Q: The target is a PepSY domain-containing protein from Sphingomonadales: MSRVGSTLLLSLLAAACAGEPESPSDATAVNTSGKRDVPVAEVPAEVLAAARAEQGDFTIDEAEIETRDGRSYYDVGGTLADGTEIEFDVMQEEDGQWRVVETQRDIALSETPLPVRETLTGHDGAFSPTRIIESVQADGLVIYELYGPDGNDPQGRKLEIRWDGESADLLAREWEH

The starting minibinder is: MDRLEYLSQEARRHPRWFAAYLEAFMRIFREQSRGLSPEERAERAEEYFDQFVRQFYNQARRR

Backbone model:
Amino acid sequence: MSRVGSTLLLSLLAAACAGEPESPSDATAVNTSGKRDVPVAEVPAEVLAAARAEQGDFTIDEAEIETRDGRSYYDVGGTLADGTEIEFDVMQEEDGQWRVVETQRDIALSETPLPVRETLTGHDGAFSPTRIIESVQADGLVIYELYGPDGNDPQGRKLEIRWDGESADLLAREWEH
Amino acid sequence: MDRLEYLSQEARRHPRWFAAYLEAFMRIFREQSRGLSPEERAERAEEYFDQFVRQFYNQARRR
């Protein structure tokens, strides 16, 4: 019986390498339409300066531009010296200045605050996350996004835990940006 | 970028993260396929593979 399970595992890896993809669902595609890849050399110096004021130096790896509610945003992705992946959501204000409104890092579970881990383990829907994103908002509030696969839900599992520096709360809905 | 191309890139860039995701998927599949006939398990595995690709793609691009 392990032969069938082993074949399925190898098929998943092979399919991942074969590159025969399907487009995301219509809802997902609609939600991400309007984003455009931008060559890193074309990212405005002011946008990079805003990101570096928040985090210091980093290697820029990619960028996207998007318009939401009449405002321009750059999503700037990069890598810190220690290999940590980081992304900045940089909004253009009405006066033309650029401000970081969200900073995201891919982190390990052990790098989350203890109350966040306690909130996770105390929840009936707890799972071992395969990806954790720390999302720091402009006002200093932190959202921890915890992702994993699900055997039933086609969207997979996601939990969001809000951290204000003192207490952690599980969010009943996705955080609105 | 299509989902399988993205998966291939992430597996090459972050092999430990991809391995953790695959291990979690394998555990779920073993639990959900317990007691199934070989034919039922094969069918379930194909359905689950499609869900895995969709879930990984959606979760990698939700920022």

A: All structures and binding effects here come from computation, not measurement.

Q: If Tyr21His is made in the binder, does binding suffer?

A: No, predicted binding improves, and this becomes the baseline. In helix 2, Tyr21 rests against the target's Thr130 and Pro149, while the smaller histidine keeps only Pro149. The binder shifts, bringing its Ala20 against Thr130 and letting its Asn58 hydrogen-bond to the target's Pro154 backbone. Some other contacts go, but the new fit may be better.

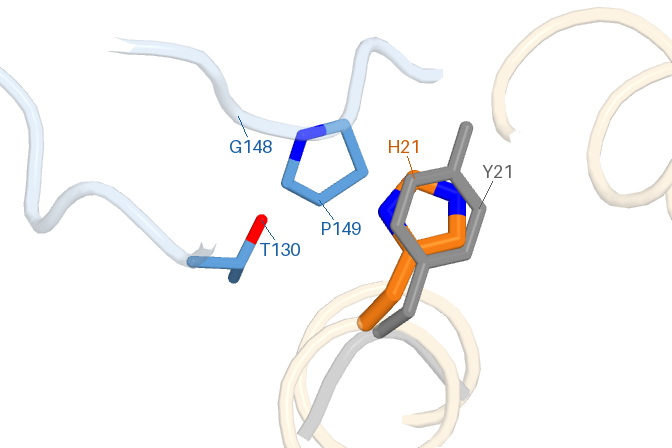
Tyr21His, with the old side chain gray, the new one orange, and target Thr130, Gly148 and Pro149 blue. Dashes in these pictures mark polar contacts in a single prediction; a bond that most other predictions lack is treated as absent in the text.

Q: How does Phe25Ser change affinity?

A: It raises predicted affinity and is carried forward. This helix 2 phenylalanine leans on the target's Pro149, which serine only grazes. Less bulk may let the binder settle, since its Arg44 and Tyr48 now reach target Gly151, and its Gln59 bonds to the target's Arg157 backbone.

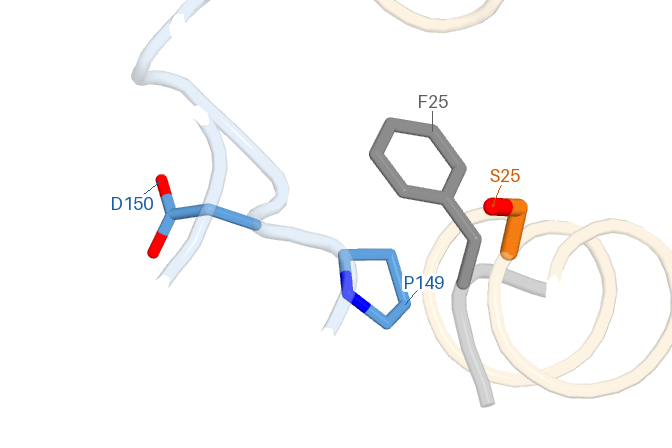
Phe25Ser with target Pro149 and Asp150.

Q: Would you keep Trp17Tyr/Gln59Met/Arg62Ile or drop it?

A: Drop it; predicted binding is far worse. In helix 2, tyrosine preserves Trp17's contact with target Arg131. In helix 3, methionine loses Gln59's hydrogen bonds to the target backbone at Gly148, Gln155 and Arg157, and isoleucine trades Arg62's salt bridge with target Glu87 for contact with Ile133 and Tyr147. The polar losses are plausible causes, though no edit is isolated.

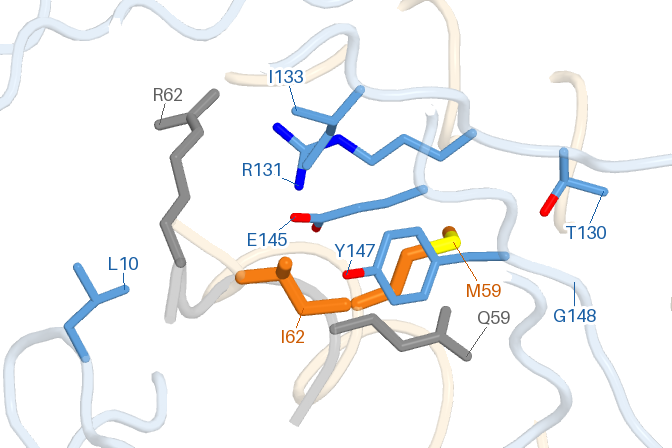
Gln59Met/Arg62Ile with target Arg131, Ile133 and Tyr147.

Q: Assume Glu46Phe is introduced. Is binding predicted to drop?

A: Yes, it's predicted to drop. Neither side chain at this helix 3 position steadily touches the target. The binder moves and its Tyr48 leaves target Gly151, but the contacts offer no clear cause.

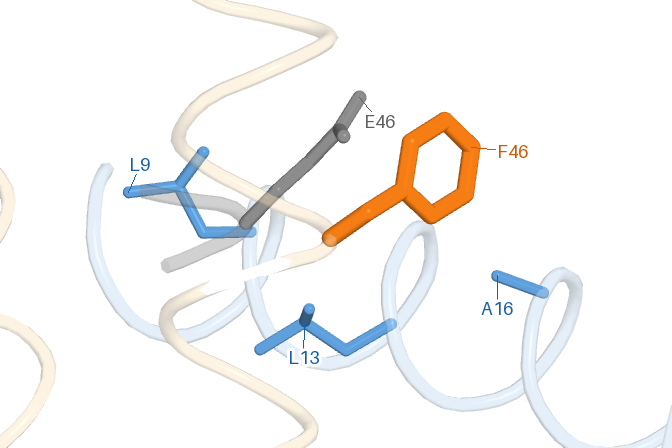
Glu46Phe with target Leu9, Leu13 and Ala16.

Q: If Arg54Leu is made, does binding suffer?

A: Yes, modelled binding suffers, so the baseline stays. Both side chains reach from helix 3 to the target's Pro154. The binder shifts and its Arg44 loses a hydrogen bond to the target's Gly151 backbone, though that need not be the reason.

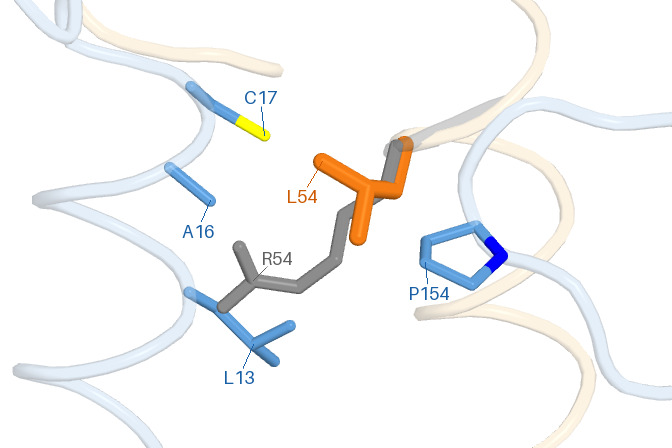
Arg54Leu with target Pro154, the old binder overlaid on the new pose.

Q: How does Arg3Asp/Trp17Gln/Arg63Thr change affinity?

A: It lowers predicted affinity sharply. In the baseline, helix 1's Arg3 brushes target Leu13, Trp17 lies against target Arg131, and the terminal Arg63 bonds through its backbone to target His177. The variant cannot be placed reliably. Losing an aromatic ring against arginine could matter, but the edits can't be separated.

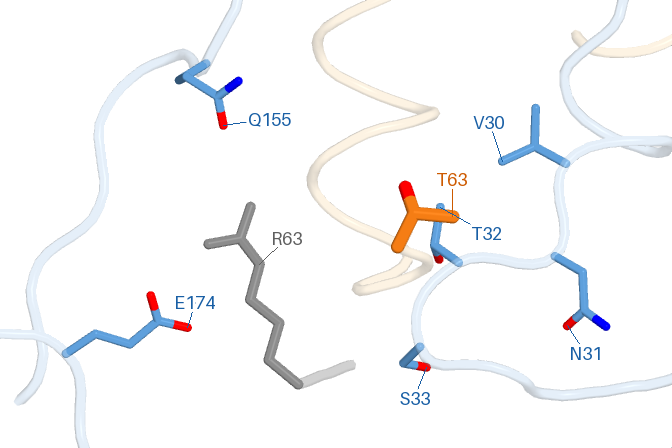
Arg63Thr overlaid on the earlier pose, with target Thr32, Gln155 and Glu174.

Q: Would you keep Arg61Leu or drop it?

A: Drop it; computed binding is much weaker, with no dependable bound arrangement. Arg61, in helix 3, has no lasting contact with the target, so the contacts leave this unexplained.

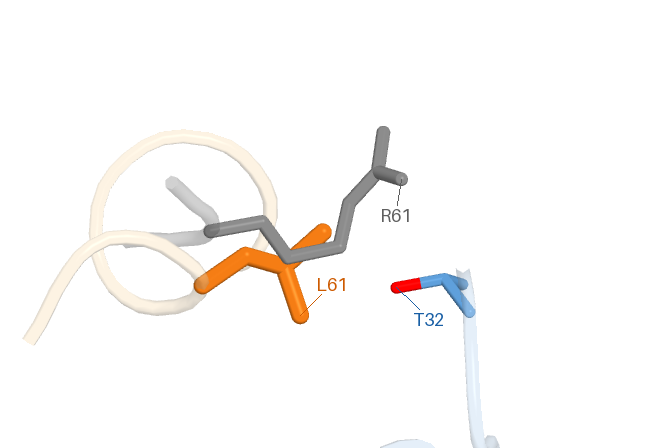
Arg61Leu overlaid on the earlier pose, with target Thr32.

Q: Assume Arg54Lys/Asn58Asp/Arg63Lys is introduced. Is binding predicted to drop?

A: Yes, it's predicted to drop steeply, and the binder's placement becomes uncertain. In the baseline, Arg54 touches target Pro154, helix 3's Asn58 hydrogen-bonds to that proline's backbone, and Arg63 reaches target His177. The lysines conserve charge, while aspartate cannot donate asparagine's hydrogen bond, making it a suspect without proof.

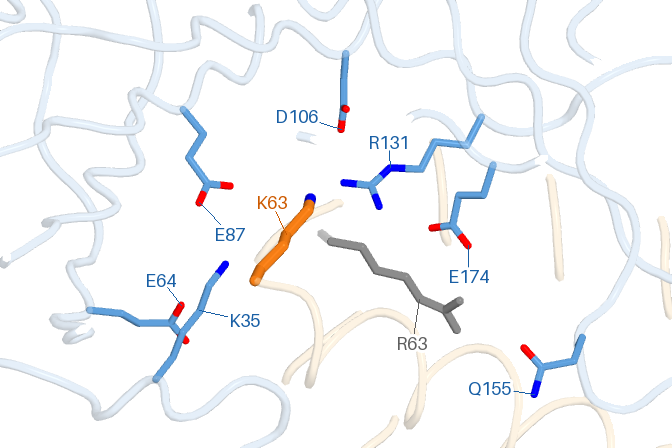
Arg63Lys overlaid on the earlier pose, with target Glu87, Asp106 and Arg131.

Q: If Glu46Tyr/Tyr48Asn/Gln59Leu is made, does binding suffer?

A: Yes, predicted binding suffers badly, and no trustworthy complex emerges. All lie in helix 3, where Glu46 has no steady partner, Tyr48 touches target Gly151, and Gln59 bonds to the target backbone. Leucine's side chain cannot make those bonds, which may explain part of the loss.

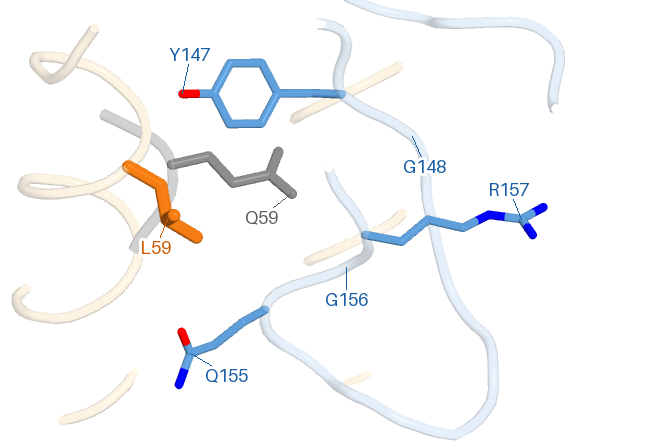
Gln59Leu with target Tyr147, Gly148, Gln155 and Arg157.

Q: How does Asp2Gln change affinity?

A: It's expected to lower it. Neither residue engages the target from this N-terminal loop. As the binder shifts, its Met26 meets target Leu9 and its Arg44 releases target Gly151, so any cause seems indirect.

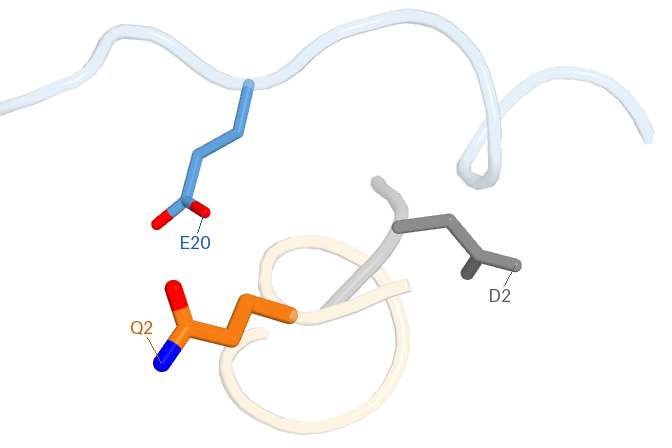
Asp2Gln with target Glu20, the old binder overlaid on the new pose.

Q: Would you keep Arg13Gln or drop it?

A: Drop it; predicted binding falls a long way. Arg13, in helix 1, forms a salt bridge with the target's Glu62. Neutral glutamine cannot pair charges, which may be why the variant finds no convincing position.

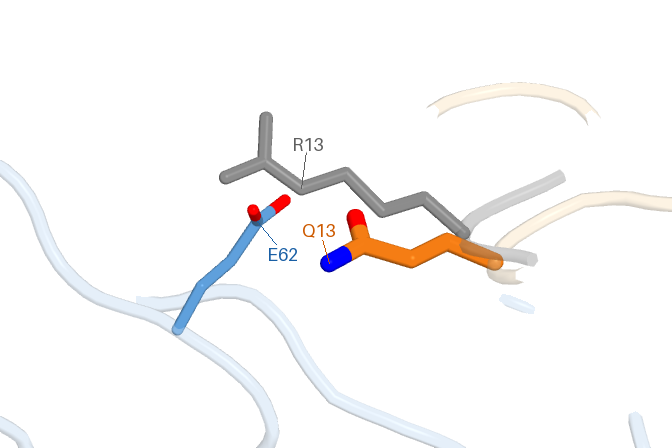
Arg13Gln overlaid on the earlier pose, with target Glu62.

Q: Assume Asp2Ser/Arg54Leu/Gln59Asn is introduced. Is binding predicted to drop?

A: Yes, a large drop is predicted, with no reliable structure for the complex. Asp2 has no steady contact to lose, and leucine alone at 54 keeps target Pro154 but fares worse. Asparagine retains Gln59's amide yet may be too short to reach the target backbone. Each edit's share is unclear.

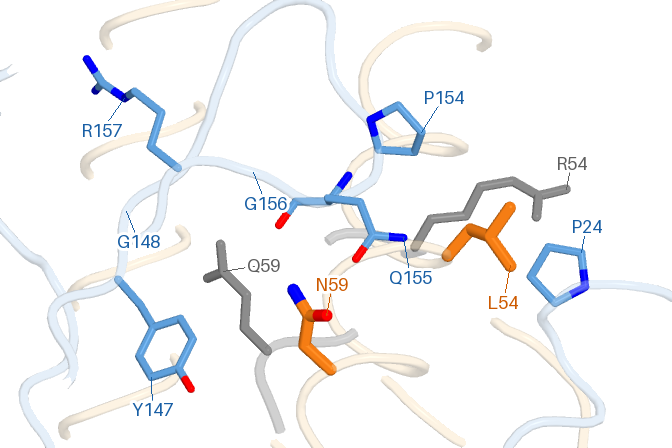
Arg54Leu/Gln59Asn overlaid on the earlier pose, with target Tyr147, Pro154 and Arg157.

Q: If Gln55Trp is made, does binding suffer?

A: Yes, modelled binding suffers greatly. From helix 3, Gln55 nestles into the target loop spanning Pro149 to Gly156 and hydrogen-bonds to the backbone of Asp150 and Asp153. Tryptophan probably neither fits nor replaces those bonds, though the variant's pose is too uncertain to tell.

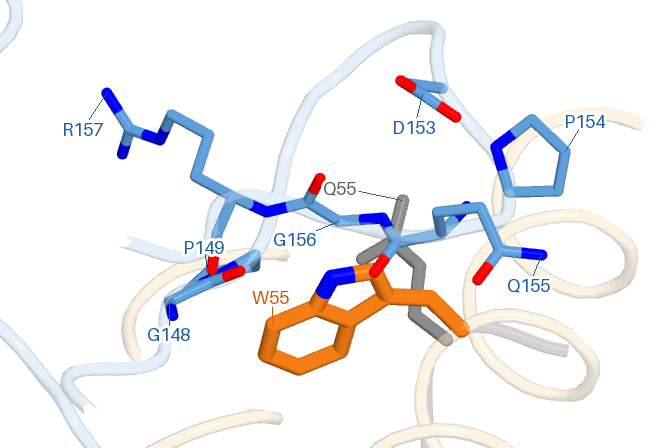
Gln55Trp overlaid on the earlier pose, with target Pro149, Asp153, Pro154 and Gly156.

Q: How does Leu7Val/Gln9Arg/Arg54Leu change affinity?

A: It raises predicted affinity, and all three edits enter the baseline. In helix 1, neither leucine nor valine at 7 holds a target contact, but Arg9 gains a salt bridge to target Asp37 where glutamine has no partner. Leu54 stays against target Pro154, and the repositioned binder's His14 bonds to target Arg131. Since Arg54Leu alone fares worse, the new salt bridge is a plausible contributor, though no variant isolates it.

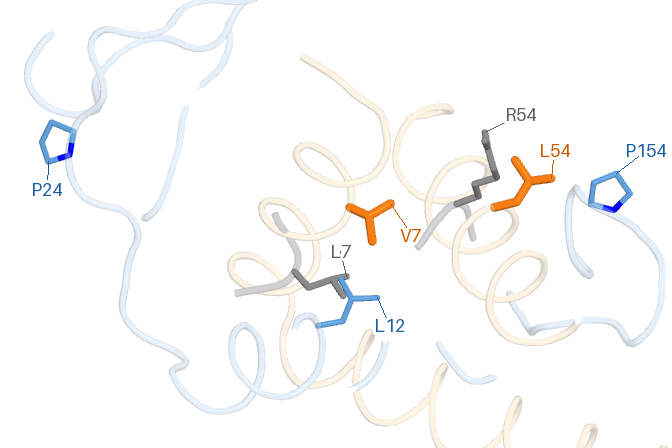
Leu7Val/Arg54Leu with target Leu12, Pro24 and Pro154.

Q: Would you keep Arg63Lys or drop it?

A: Either way; predicted binding hardly shifts, so the baseline retains arginine. There, Arg63 forms a salt bridge with target Glu87, bonds to Gln104 and touches Ile133, close to the like-charged Arg131. Lysine holds none of these, but the binder's Arg62 takes over Gln104 and Ile133 while leaving target Glu174, which may compensate.

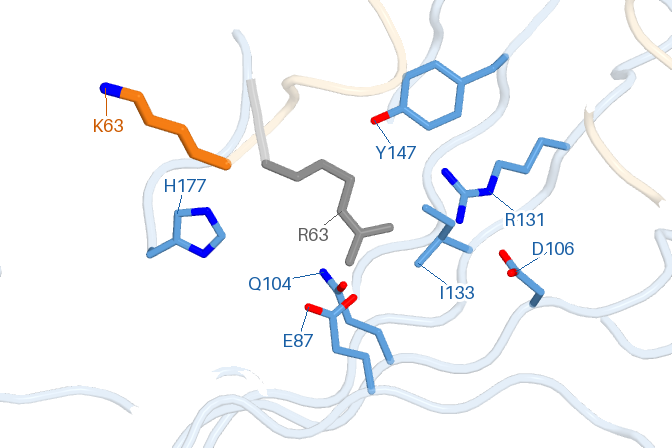
Arg63Lys with target Glu87, Gln104, Arg131 and Ile133.

Q: Assume Gln59Phe is introduced. Is binding predicted to drop?

A: Yes, it's predicted to drop. Phenylalanine lies against the target's Tyr147, Gly148 and Gly156, but loses glutamine's hydrogen bonds to the target backbone. Nonpolar contact apparently doesn't repay them.

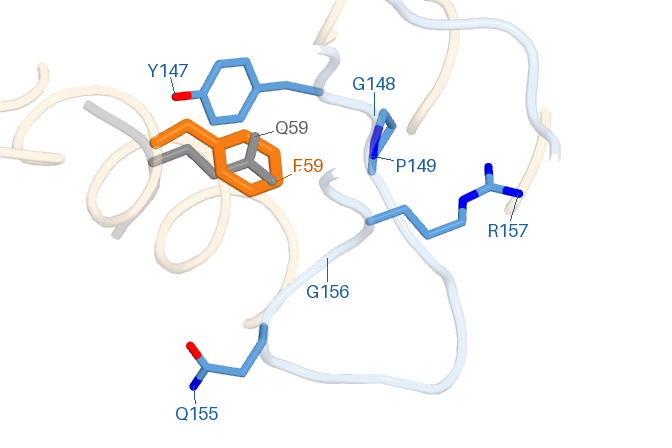
Gln59Phe with target Tyr147, Gly148 and Gly156.

Q: Which design is best overall?

A: Leu7Val/Gln9Arg/Tyr21His/Phe25Ser/Arg54Leu, predicted to bind far better than the start: MDRLEYVSREARRHPRWFAAHLEASMRIFREQSRGLSPEERAERAEEYFDQFVLQFYNQARRR

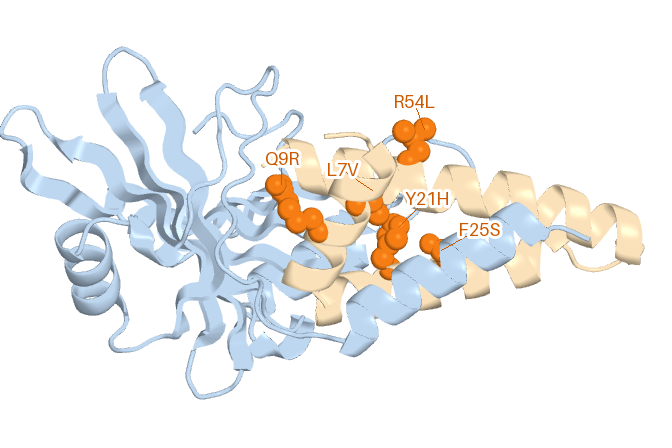
The final complex, with the target pale blue, the binder pale orange and side chains that differ from the start as orange spheres.

Q: What does this target want from a binder?

A: The predictions favor glutamines at binder positions 55 and 59, supported by Asn58, to hydrogen-bond with the target backbone from Gly148 to Arg157. Near target Pro149, they prefer the smaller His21 and Ser25 to tyrosine and phenylalanine. They favor Arg13, and possibly Arg9, facing the target's acidic Asp37 and Glu62, and the best design keeps His14 and Trp17 against target Arg131.

Position 63 tolerates lysine in that design, perhaps because Arg62 can step in. The predictions argue against a bulky ring at 55, a nonpolar side chain at 59 and losing the charge at 13. They also warn against treating Asp2, Glu46 and Arg61 as free to change merely because they lack steady target contacts.